Changing side chains in a nanobody against histone deacetylase 6

A protein surface made largely of loops presents a mixed chemical problem. Exposed backbone and polar side chains need hydrogen-bond partners once their water is displaced, while the hydrophobic groups between them need a close-fitting cover. This site on human histone deacetylase 6 combined such loops with a short stretch of helix. All the complexes described here were models, and every binding outcome was predicted from them rather than measured.

The target sequence was: GPTPLPWCPHLVAVCPIPAAGLDVTQPCGDCGTIQENWVCLSCYQVYCGRYINGHMLQHHGNSGHPLVLSYIDLSAWCYYCQAYVHHQALLDVKNIAHQNKFGEDMPHPH

The starting nanobody was: QVQLVESGGGLVQAGGSLRLSCAASESLSRFIRMGWFRQAPGPEREFVATISIRLGNTYYRNSVKGRFTISRDNAKNTVYLQMNNMKPEDTAVYYCAAYRYPAGNPNEVEDYWGQGTQVTVSS

A model of the two together, with the target as the first chain:
């Protein structure tokens, strides 16, 4: 995929990771799908992507929160910049999501 | 083939309780998450409750929080939905769903569904 931007002005809106951590299998807060969900990096609510029911885009529209992390491939997207972003400020949240996703995988998931 | 068989549906009066069961043909450990959806007369199947198999994390539709409880029994390969203080708007066909990562590909989610069990709440 495209090379992410190394910075974006909306990184200031990234909030601390919840003490309870992340659950990459958390369902969309609106429709309950576990397909193609994202977590909002400002409020940590979880919603599905545009190819499912588009509830994270709706959340962005309602809240103005700019940055979301994919629970599929752990890429971060900024709605205002319309670009993927990777920056040191995102390393902790990506590492926690990675640990949750792959620490729970069996060597041959079914 | 993965098979999910729901049971426990029926007729209940408002304020009453029912317990749904979903028996899986495989060990629950083969799934990352299981849950319940329902479909009333109308076009859309709506989320009700879900539980992650490994950690037991639960999530509920807002309208059922405090009334419904999802749980699992790994020894019986079964997921349960305890439905208390039931209301006429809970009337629907309830479907069990199970999810897993297909064969070494954690970037996809494979879903499996039961045939459904009717729940009817009379006033």
């Amino acid at each position: 995929g495209p090379t992410p931007l190394p910075w974006c002005p909306h990184l200031v809106a990234v909030c601390p990771i919840p003490a309870a951590g992340l659950d990459v299998t958390q369902p969309c807060g609106d429709c309950g799908t576990i397909q193609e969900n994202w977590v909002c990096l400002s409020c940590y609510q979880v919603y599905c992507g545009r190819y499912i029911n588009g509830h994270m885009l709706q959340h962005h529209g309602n809240s103005g929160h700019p940055l979301v992390l994919s629970y599929i491939d752990l890429s971060a997207w900024c709605y205002y910049c319309q670009a993927y972003v990777h920056h040191q400020a995102l390393l902790d949240v990506k590492n926690i999501a990675h640990q949750n996703k792959f620490g729970e995988d069996m060597p041959h998931p079914h | 083939q993965v098979q999910l068989v729901e049971s426990g549906g029926g007729l209940v009066q408002a304020g009453g309780s029912l317990r749904l069961s979903c028996a899986a043909s495989e060990s629950l450990s083969r799934f990352i998450r299981m849950g319940w959806f329902r479909q009333a007369p109308g076009p859309e199947r709506e989320f009700v409750a879900t539980i992650s198999i490994r950690l037991g994390n639960t999530y509920y539709r807002n309208s059922v929080k405090g009334r419904f409880t999802i749980s699992r029994d790994n020894a019986k390969n079964t997921v349960y939905l305890q439905m208390n203080n039931m209301k006429p708007e809970d009337t629907a066909v309830y479907y069990c769903a199970a999810y897993r990562y297909p064969a070494g590909n954690p970037n996809e989610v494979e879903d499996y569904w039961g045939q459904g069990t009717q729940v009817t709440v009379s006033s």

Residues were numbered sequentially along each chain, without an antibody numbering scheme. In the starting model, Arg33 in the binder's first recognition loop, CDR1, formed a salt bridge with target Asp23 and hydrogen bonds with target Thr25. The binder's framework residues Phe37 and Phe47 lay against target Gly32, and its CDR2 and CDR3 loops also met the site. Each mutant was made from, and compared with, the best design so far, called the template.

Changing binder Tyr101 to Gln, in CDR3, gave a mutant that ranked lower. The tyrosine had only grazed target Val24, Thr25, Lys101 and Asp105, and glutamine kept just the light touch on Thr25. The nanobody also shifted: its Asn107 gained a hydrogen bond to target Lys101, but its Pro106 lost a backbone hydrogen bond to that residue and its Val109 stopped packing against target Gln35. The ring may therefore have helped position CDR3.

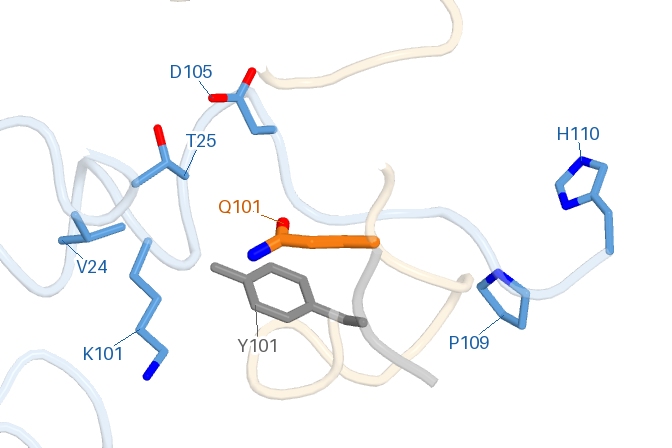
Binder Tyr101 to Gln, with the old side chain in gray, the new one in orange, and target residues including Val24, Thr25, Lys101 and Asp105 in blue. Each close-up shows one of several predicted models, with close polar atoms joined by dashes; the text follows the consensus of the predictions, so the two can differ.

A mutant combining Tyr99 to Phe with Gly104 to Ile, both in CDR3, was strongly disfavored by the calculation. Tyr99 had rested against target Ile34, while Gly104 had no lasting contact, and the mutant could not be placed reliably on the target. Losing the hydroxyl or replacing a flexible glycine with a branched residue could each have disturbed the loop, but the pair could not be separated.

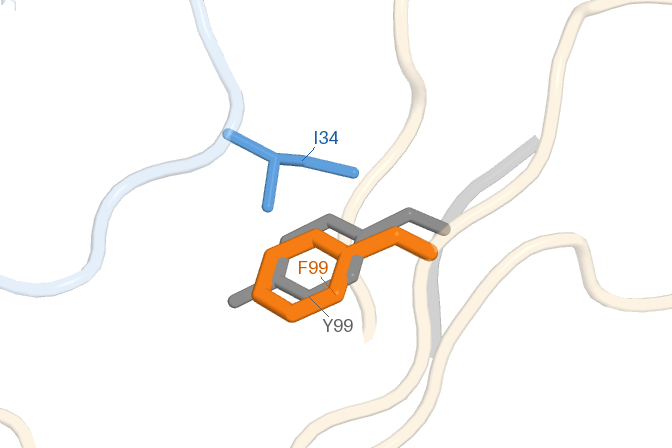
Binder Tyr99 to Phe beside target Ile34.

With binder Tyr101 changed to Arg, the nanobody was predicted to bind more weakly. Arginine might in principle have paired with target Asp105, which the tyrosine had brushed, but no dependable binding arrangement emerged. A nearby opposite charge was apparently not enough to make up for the ring.

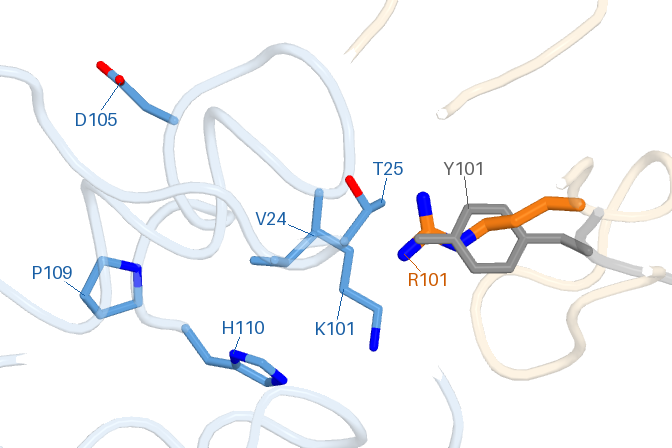
Binder Tyr101 to Arg near target Val24, Thr25, Lys101 and Asp105.

The binder's Tyr101 to Val mutant ranked far lower. The tyrosine's light contacts gave way to a complex too uncertain to interpret. Valine is hydrophobic but short and branched close to the backbone, so hydrophobicity alone did not seem to meet this position's needs.

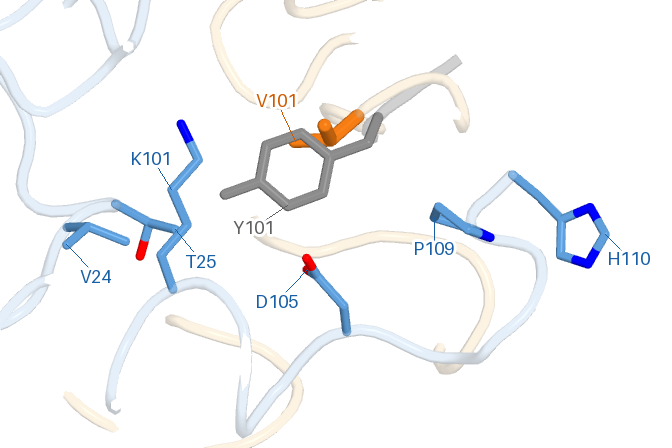
Binder Tyr101 to Val, overlaid on the template's pose, with target Val24, Thr25, Lys101 and Asp105.

Asn57 to Thr in CDR2, together with Tyr101 to Pro in CDR3, was predicted to weaken binding greatly. Asn57 had made a hydrogen bond to target Asp23, and the mutant found no settled position. Threonine may have failed to preserve that bond, and proline both removed the aromatic ring and constrained the backbone. Either change could have contributed.

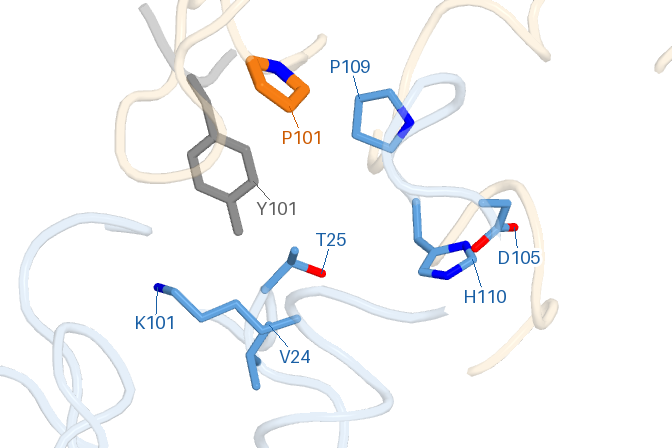
Binder Tyr101 to Pro near target Val24, Thr25, Lys101 and Asp105.

When binder Ser52 was changed to Phe, in CDR2, the ranking fell steeply. The small serine had made only glancing contact with target Thr25. A bulky ring may not have fitted there, although the mutant's placement was too uncertain to demonstrate a clash.

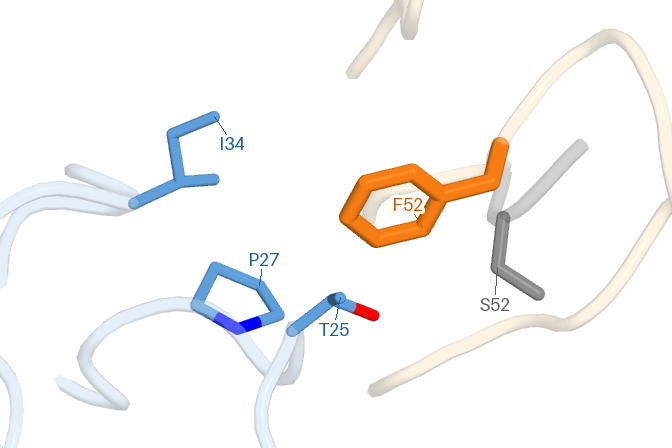
Binder Ser52 to Phe with target Thr25, Pro27 and Ile34.

Changing Pro106 to Arg in CDR3 produced a mutant predicted to bind more tightly. Proline had made a backbone hydrogen bond to target Lys101 and packed against target Phe102 in the helical stretch. Arginine kept both interactions, added a hydrogen bond to the backbone of Lys101, and reached target Asp105 to pack against it and form a salt bridge. Its long chain and charged tip plausibly supplied packing and polar bonds together, outweighing the lost packing of binder Val109 against target Gln35. This mutant became the template.

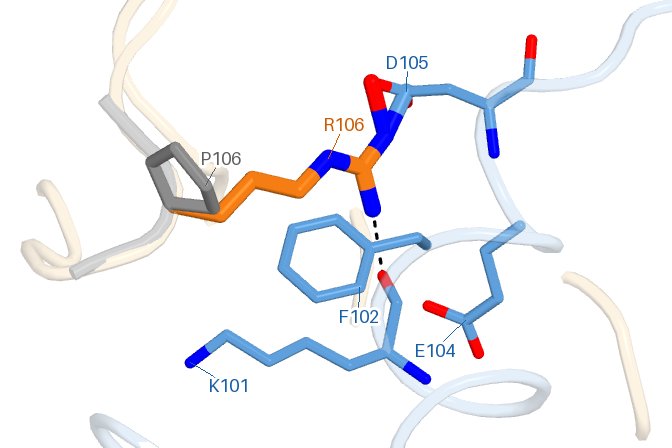
Binder Pro106 to Arg with target Lys101, Phe102, Glu104 and Asp105.

On that template, Arg54 to Tyr in CDR2 plus Tyr101 to Phe in CDR3 ranked much lower. Arg54 had lain against target Glu104, and Tyr101 had skimmed target Val24, Thr25 and Lys101. No trustworthy complex was obtained for the mutant. Phenylalanine differs from tyrosine only by a hydroxyl, but because a positive charge was removed at the same time, the loss could not be assigned to that hydroxyl.

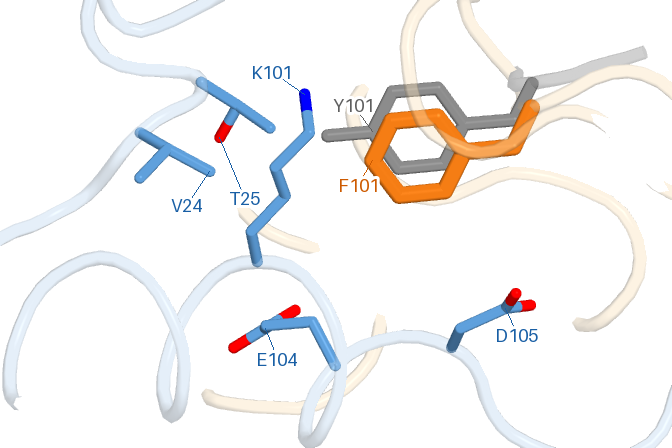
Binder Tyr101 to Phe with target Val24, Thr25, Lys101, Glu104 and Asp105.

Val109 to Ile, in CDR3, was favored by the calculation. In the template, valine packed against target Ile34 and made a backbone hydrogen bond to target Gln35. Isoleucine preserved both and also packed against Gln35. One extra carbon seemed to extend the reach while retaining the branched shape. Ile109 joined Arg106 in the template.

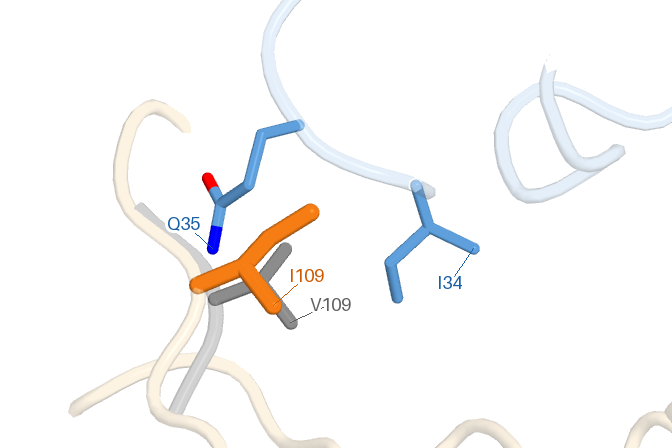
Binder Val109 to Ile beside target Ile34 and Gln35.

For Leu55 to Lys in CDR2 combined with Tyr99 to Arg in CDR3, the prediction was much weaker binding. Leu55 had no persistent target contact, whereas Tyr99 had covered target Ile34. The mutant's position was unresolved, but a charged group would be a poor substitute for a ring against that hydrophobic side chain. The lysine could also have played a part.

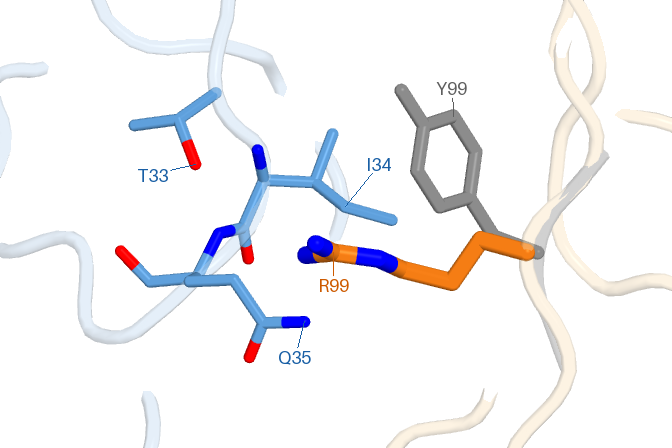
Binder Tyr99 to Arg, overlaid on the template's pose, with target Thr33, Ile34 and Gln35.

The binder changes Leu55 to Trp and Ile109 to Phe together ranked lower. Tryptophan gained packing against target Met106 and His108, where leucine had none. Phenylalanine still lay against target Ile34 and Gln35, but the backbone hydrogen bond to Gln35 disappeared. The larger ring may have displaced the backbone, though neither change was tested alone. New contacts did not guarantee a better design.

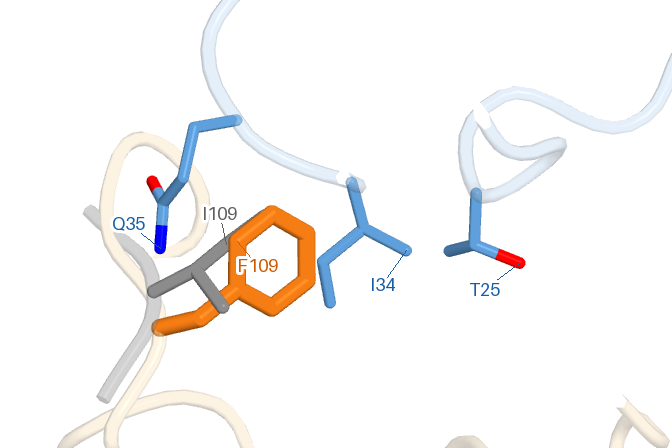
Binder Ile109 to Phe with target Thr25, Ile34 and Gln35.

Changing binder Tyr101 to His was heavily disfavored. The tyrosine had again touched target Val24, Thr25 and Lys101 only lightly, yet a smaller, more polar ring left the complex ill defined. Those contacts did not explain so large a loss, and a role in supporting the loop's shape remained an inference.

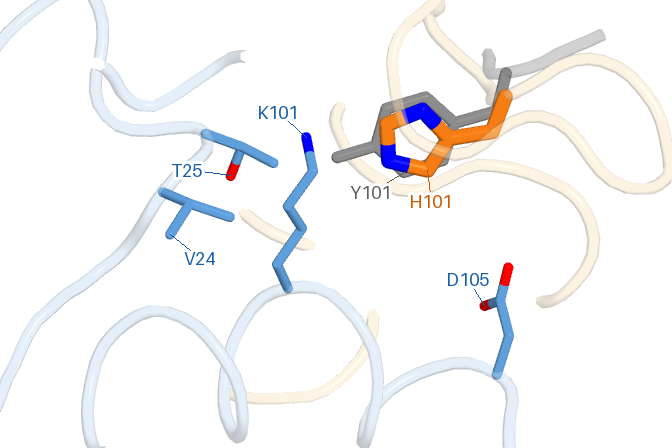
Binder Tyr101 to His near target Val24, Thr25, Lys101 and Asp105.

A mutant with Leu55 to Asn in CDR2 and Asp111 to Glu in CDR3 ranked higher. Neither leucine nor asparagine at binder position 55 engaged the target consistently. Asp111 had not done so either, but glutamate, with the same charge and one more methylene group, hydrogen-bonded to target Gln35 and packed against it. The added reach was a plausible explanation, although a contribution from Asn55 could not be excluded. Both changes were carried into the template.

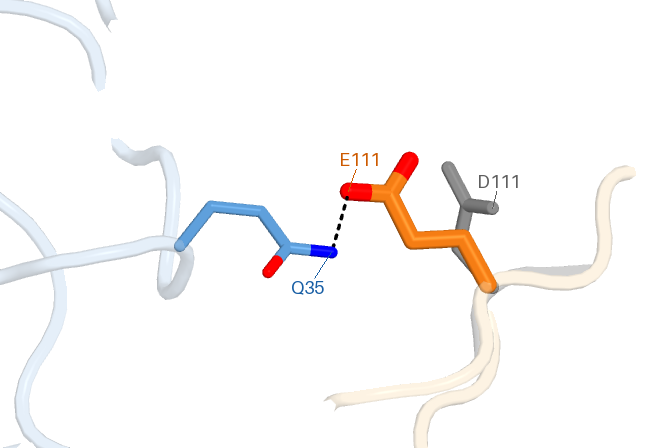
Binder Asp111 to Glu beside target Gln35.

Asn57 to Leu, in CDR2, left the ranking essentially unchanged. By this stage the asparagine only brushed target Asp23, so there was no steady hydrogen bond to lose. Leucine packed against Asp23, but hydrocarbon beside a carboxylate probably offered little benefit. The template kept Asn57.

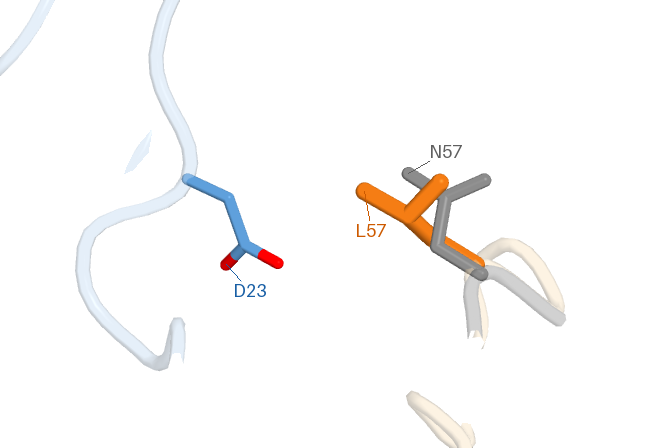
Binder Asn57 to Leu beside target Asp23.

With Tyr59 changed to Gln in CDR2, the binder was predicted to bind more weakly. Tyrosine had hydrogen-bonded to target Asp23 while lying across target Gln26 and Pro27. Glutamine retained only the Pro27 contact, and binder Arg33 also lost its packing against target Thr25. A flexible amide apparently could not replace a broad ring bearing a well-placed hydroxyl.

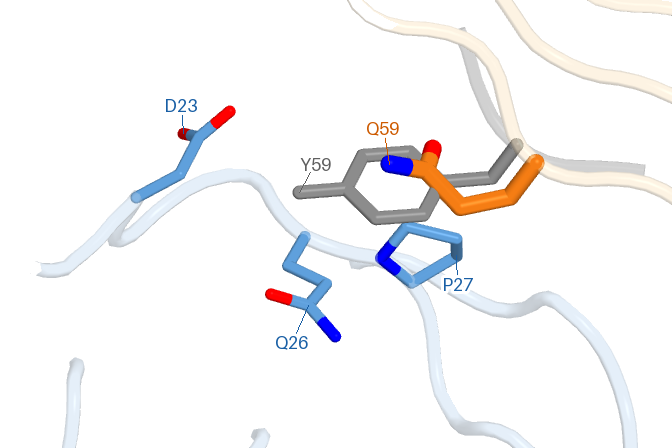
Binder Tyr59 to Gln with target Asp23, Gln26 and Pro27.

Binder Tyr99 to Arg, made on its own, ranked far below the template. The ring that had rested on target Ile34 was gone, and no convincing bound arrangement remained. This change was thus enough to cause a large loss without the earlier lysine at binder position 55, consistent with a need for uncharged packing there.

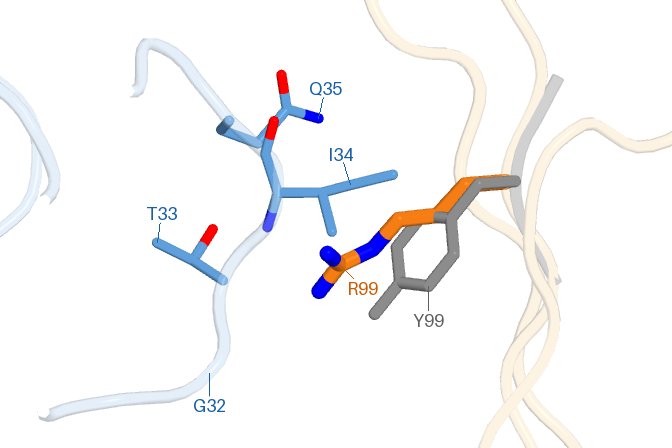
Binder Tyr99 to Arg, overlaid on the template's pose, with target Gly32, Thr33, Ile34 and Gln35.

The binder's Tyr59 to Trp mutant was disfavored by the calculation. Like glutamine, tryptophan kept contact with target Pro27 but lost the hydrogen bond to target Asp23 and the packing against target Gln26. Binder Arg33 again stopped packing against target Thr25. Since a polar chain and a larger aromatic lost the same interactions, tyrosine's particular geometry probably mattered.

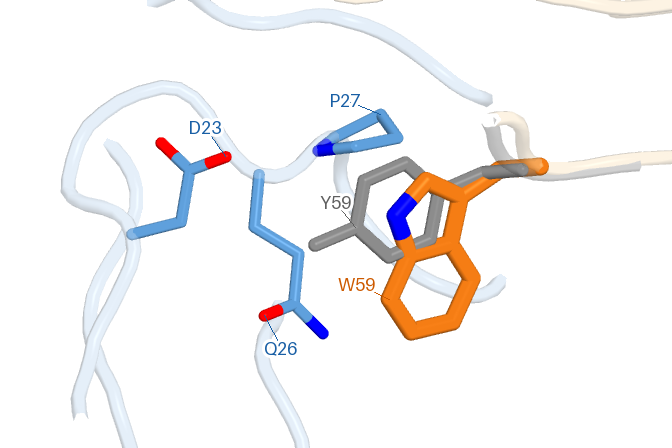
Binder Tyr59 to Trp with target Asp23, Gln26 and Pro27.

The best design carried Leu55 to Asn, Pro106 to Arg, Val109 to Ile and Asp111 to Glu. It ranked far higher than the starting nanobody, and its interface was predicted with confidence.

Its sequence was: QVQLVESGGGLVQAGGSLRLSCAASESLSRFIRMGWFRQAPGPEREFVATISIRNGNTYYRNSVKGRFTISRDNAKNTVYLQMNNMKPEDTAVYYCAAYRYPAGNRNEIEEYWGQGTQVTVSS

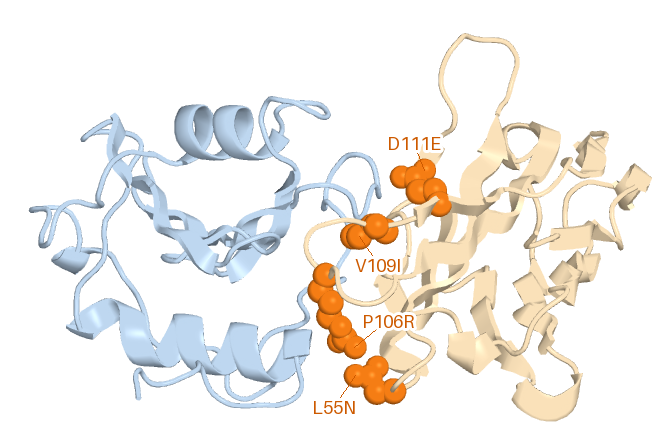
The whole final complex, with the target in pale blue, the binder in pale orange, and side chains that differ from the start as orange spheres.

The predictions favored a binder that preserved its starting hold on the target's loops. Binder Arg33 supplied a positive charge for target Asp23 and hydrogen bonds for Thr25, while binder Tyr59 offered a hydrogen bond to Asp23 and a ring to Gln26 and Pro27. Further packing came from binder Ile32 on target Thr25, Thr50 on target Pro27, Phe37 and Phe47 on target Gly32, Tyr99 on target Ile34, and Asn107 on target Ile72. Of these binder positions, only 59 and 99 were varied, and tyrosine remained preferred at both.

In CDR3, the calculation favored longer side chains that preserved existing backbone hydrogen bonds. Isoleucine at 109 suited target Ile34 and Gln35, and glutamate at 111, introduced alongside Asn55, also reached Gln35. Arginine at 106 engaged the backbone of target Lys101 and the side of Phe102, near where binder Arg54 bonded to the backbone of target Asn100. The salt bridge to target Asp105 was absent from the final model, making it the less dependable feature.

The predictions argued against a bulky ring at binder position 52, arginine at 99 and, less certainly, phenylalanine at 109. They also disfavored every mutant that replaced binder Tyr101, a residue worth keeping despite how lightly it met the target.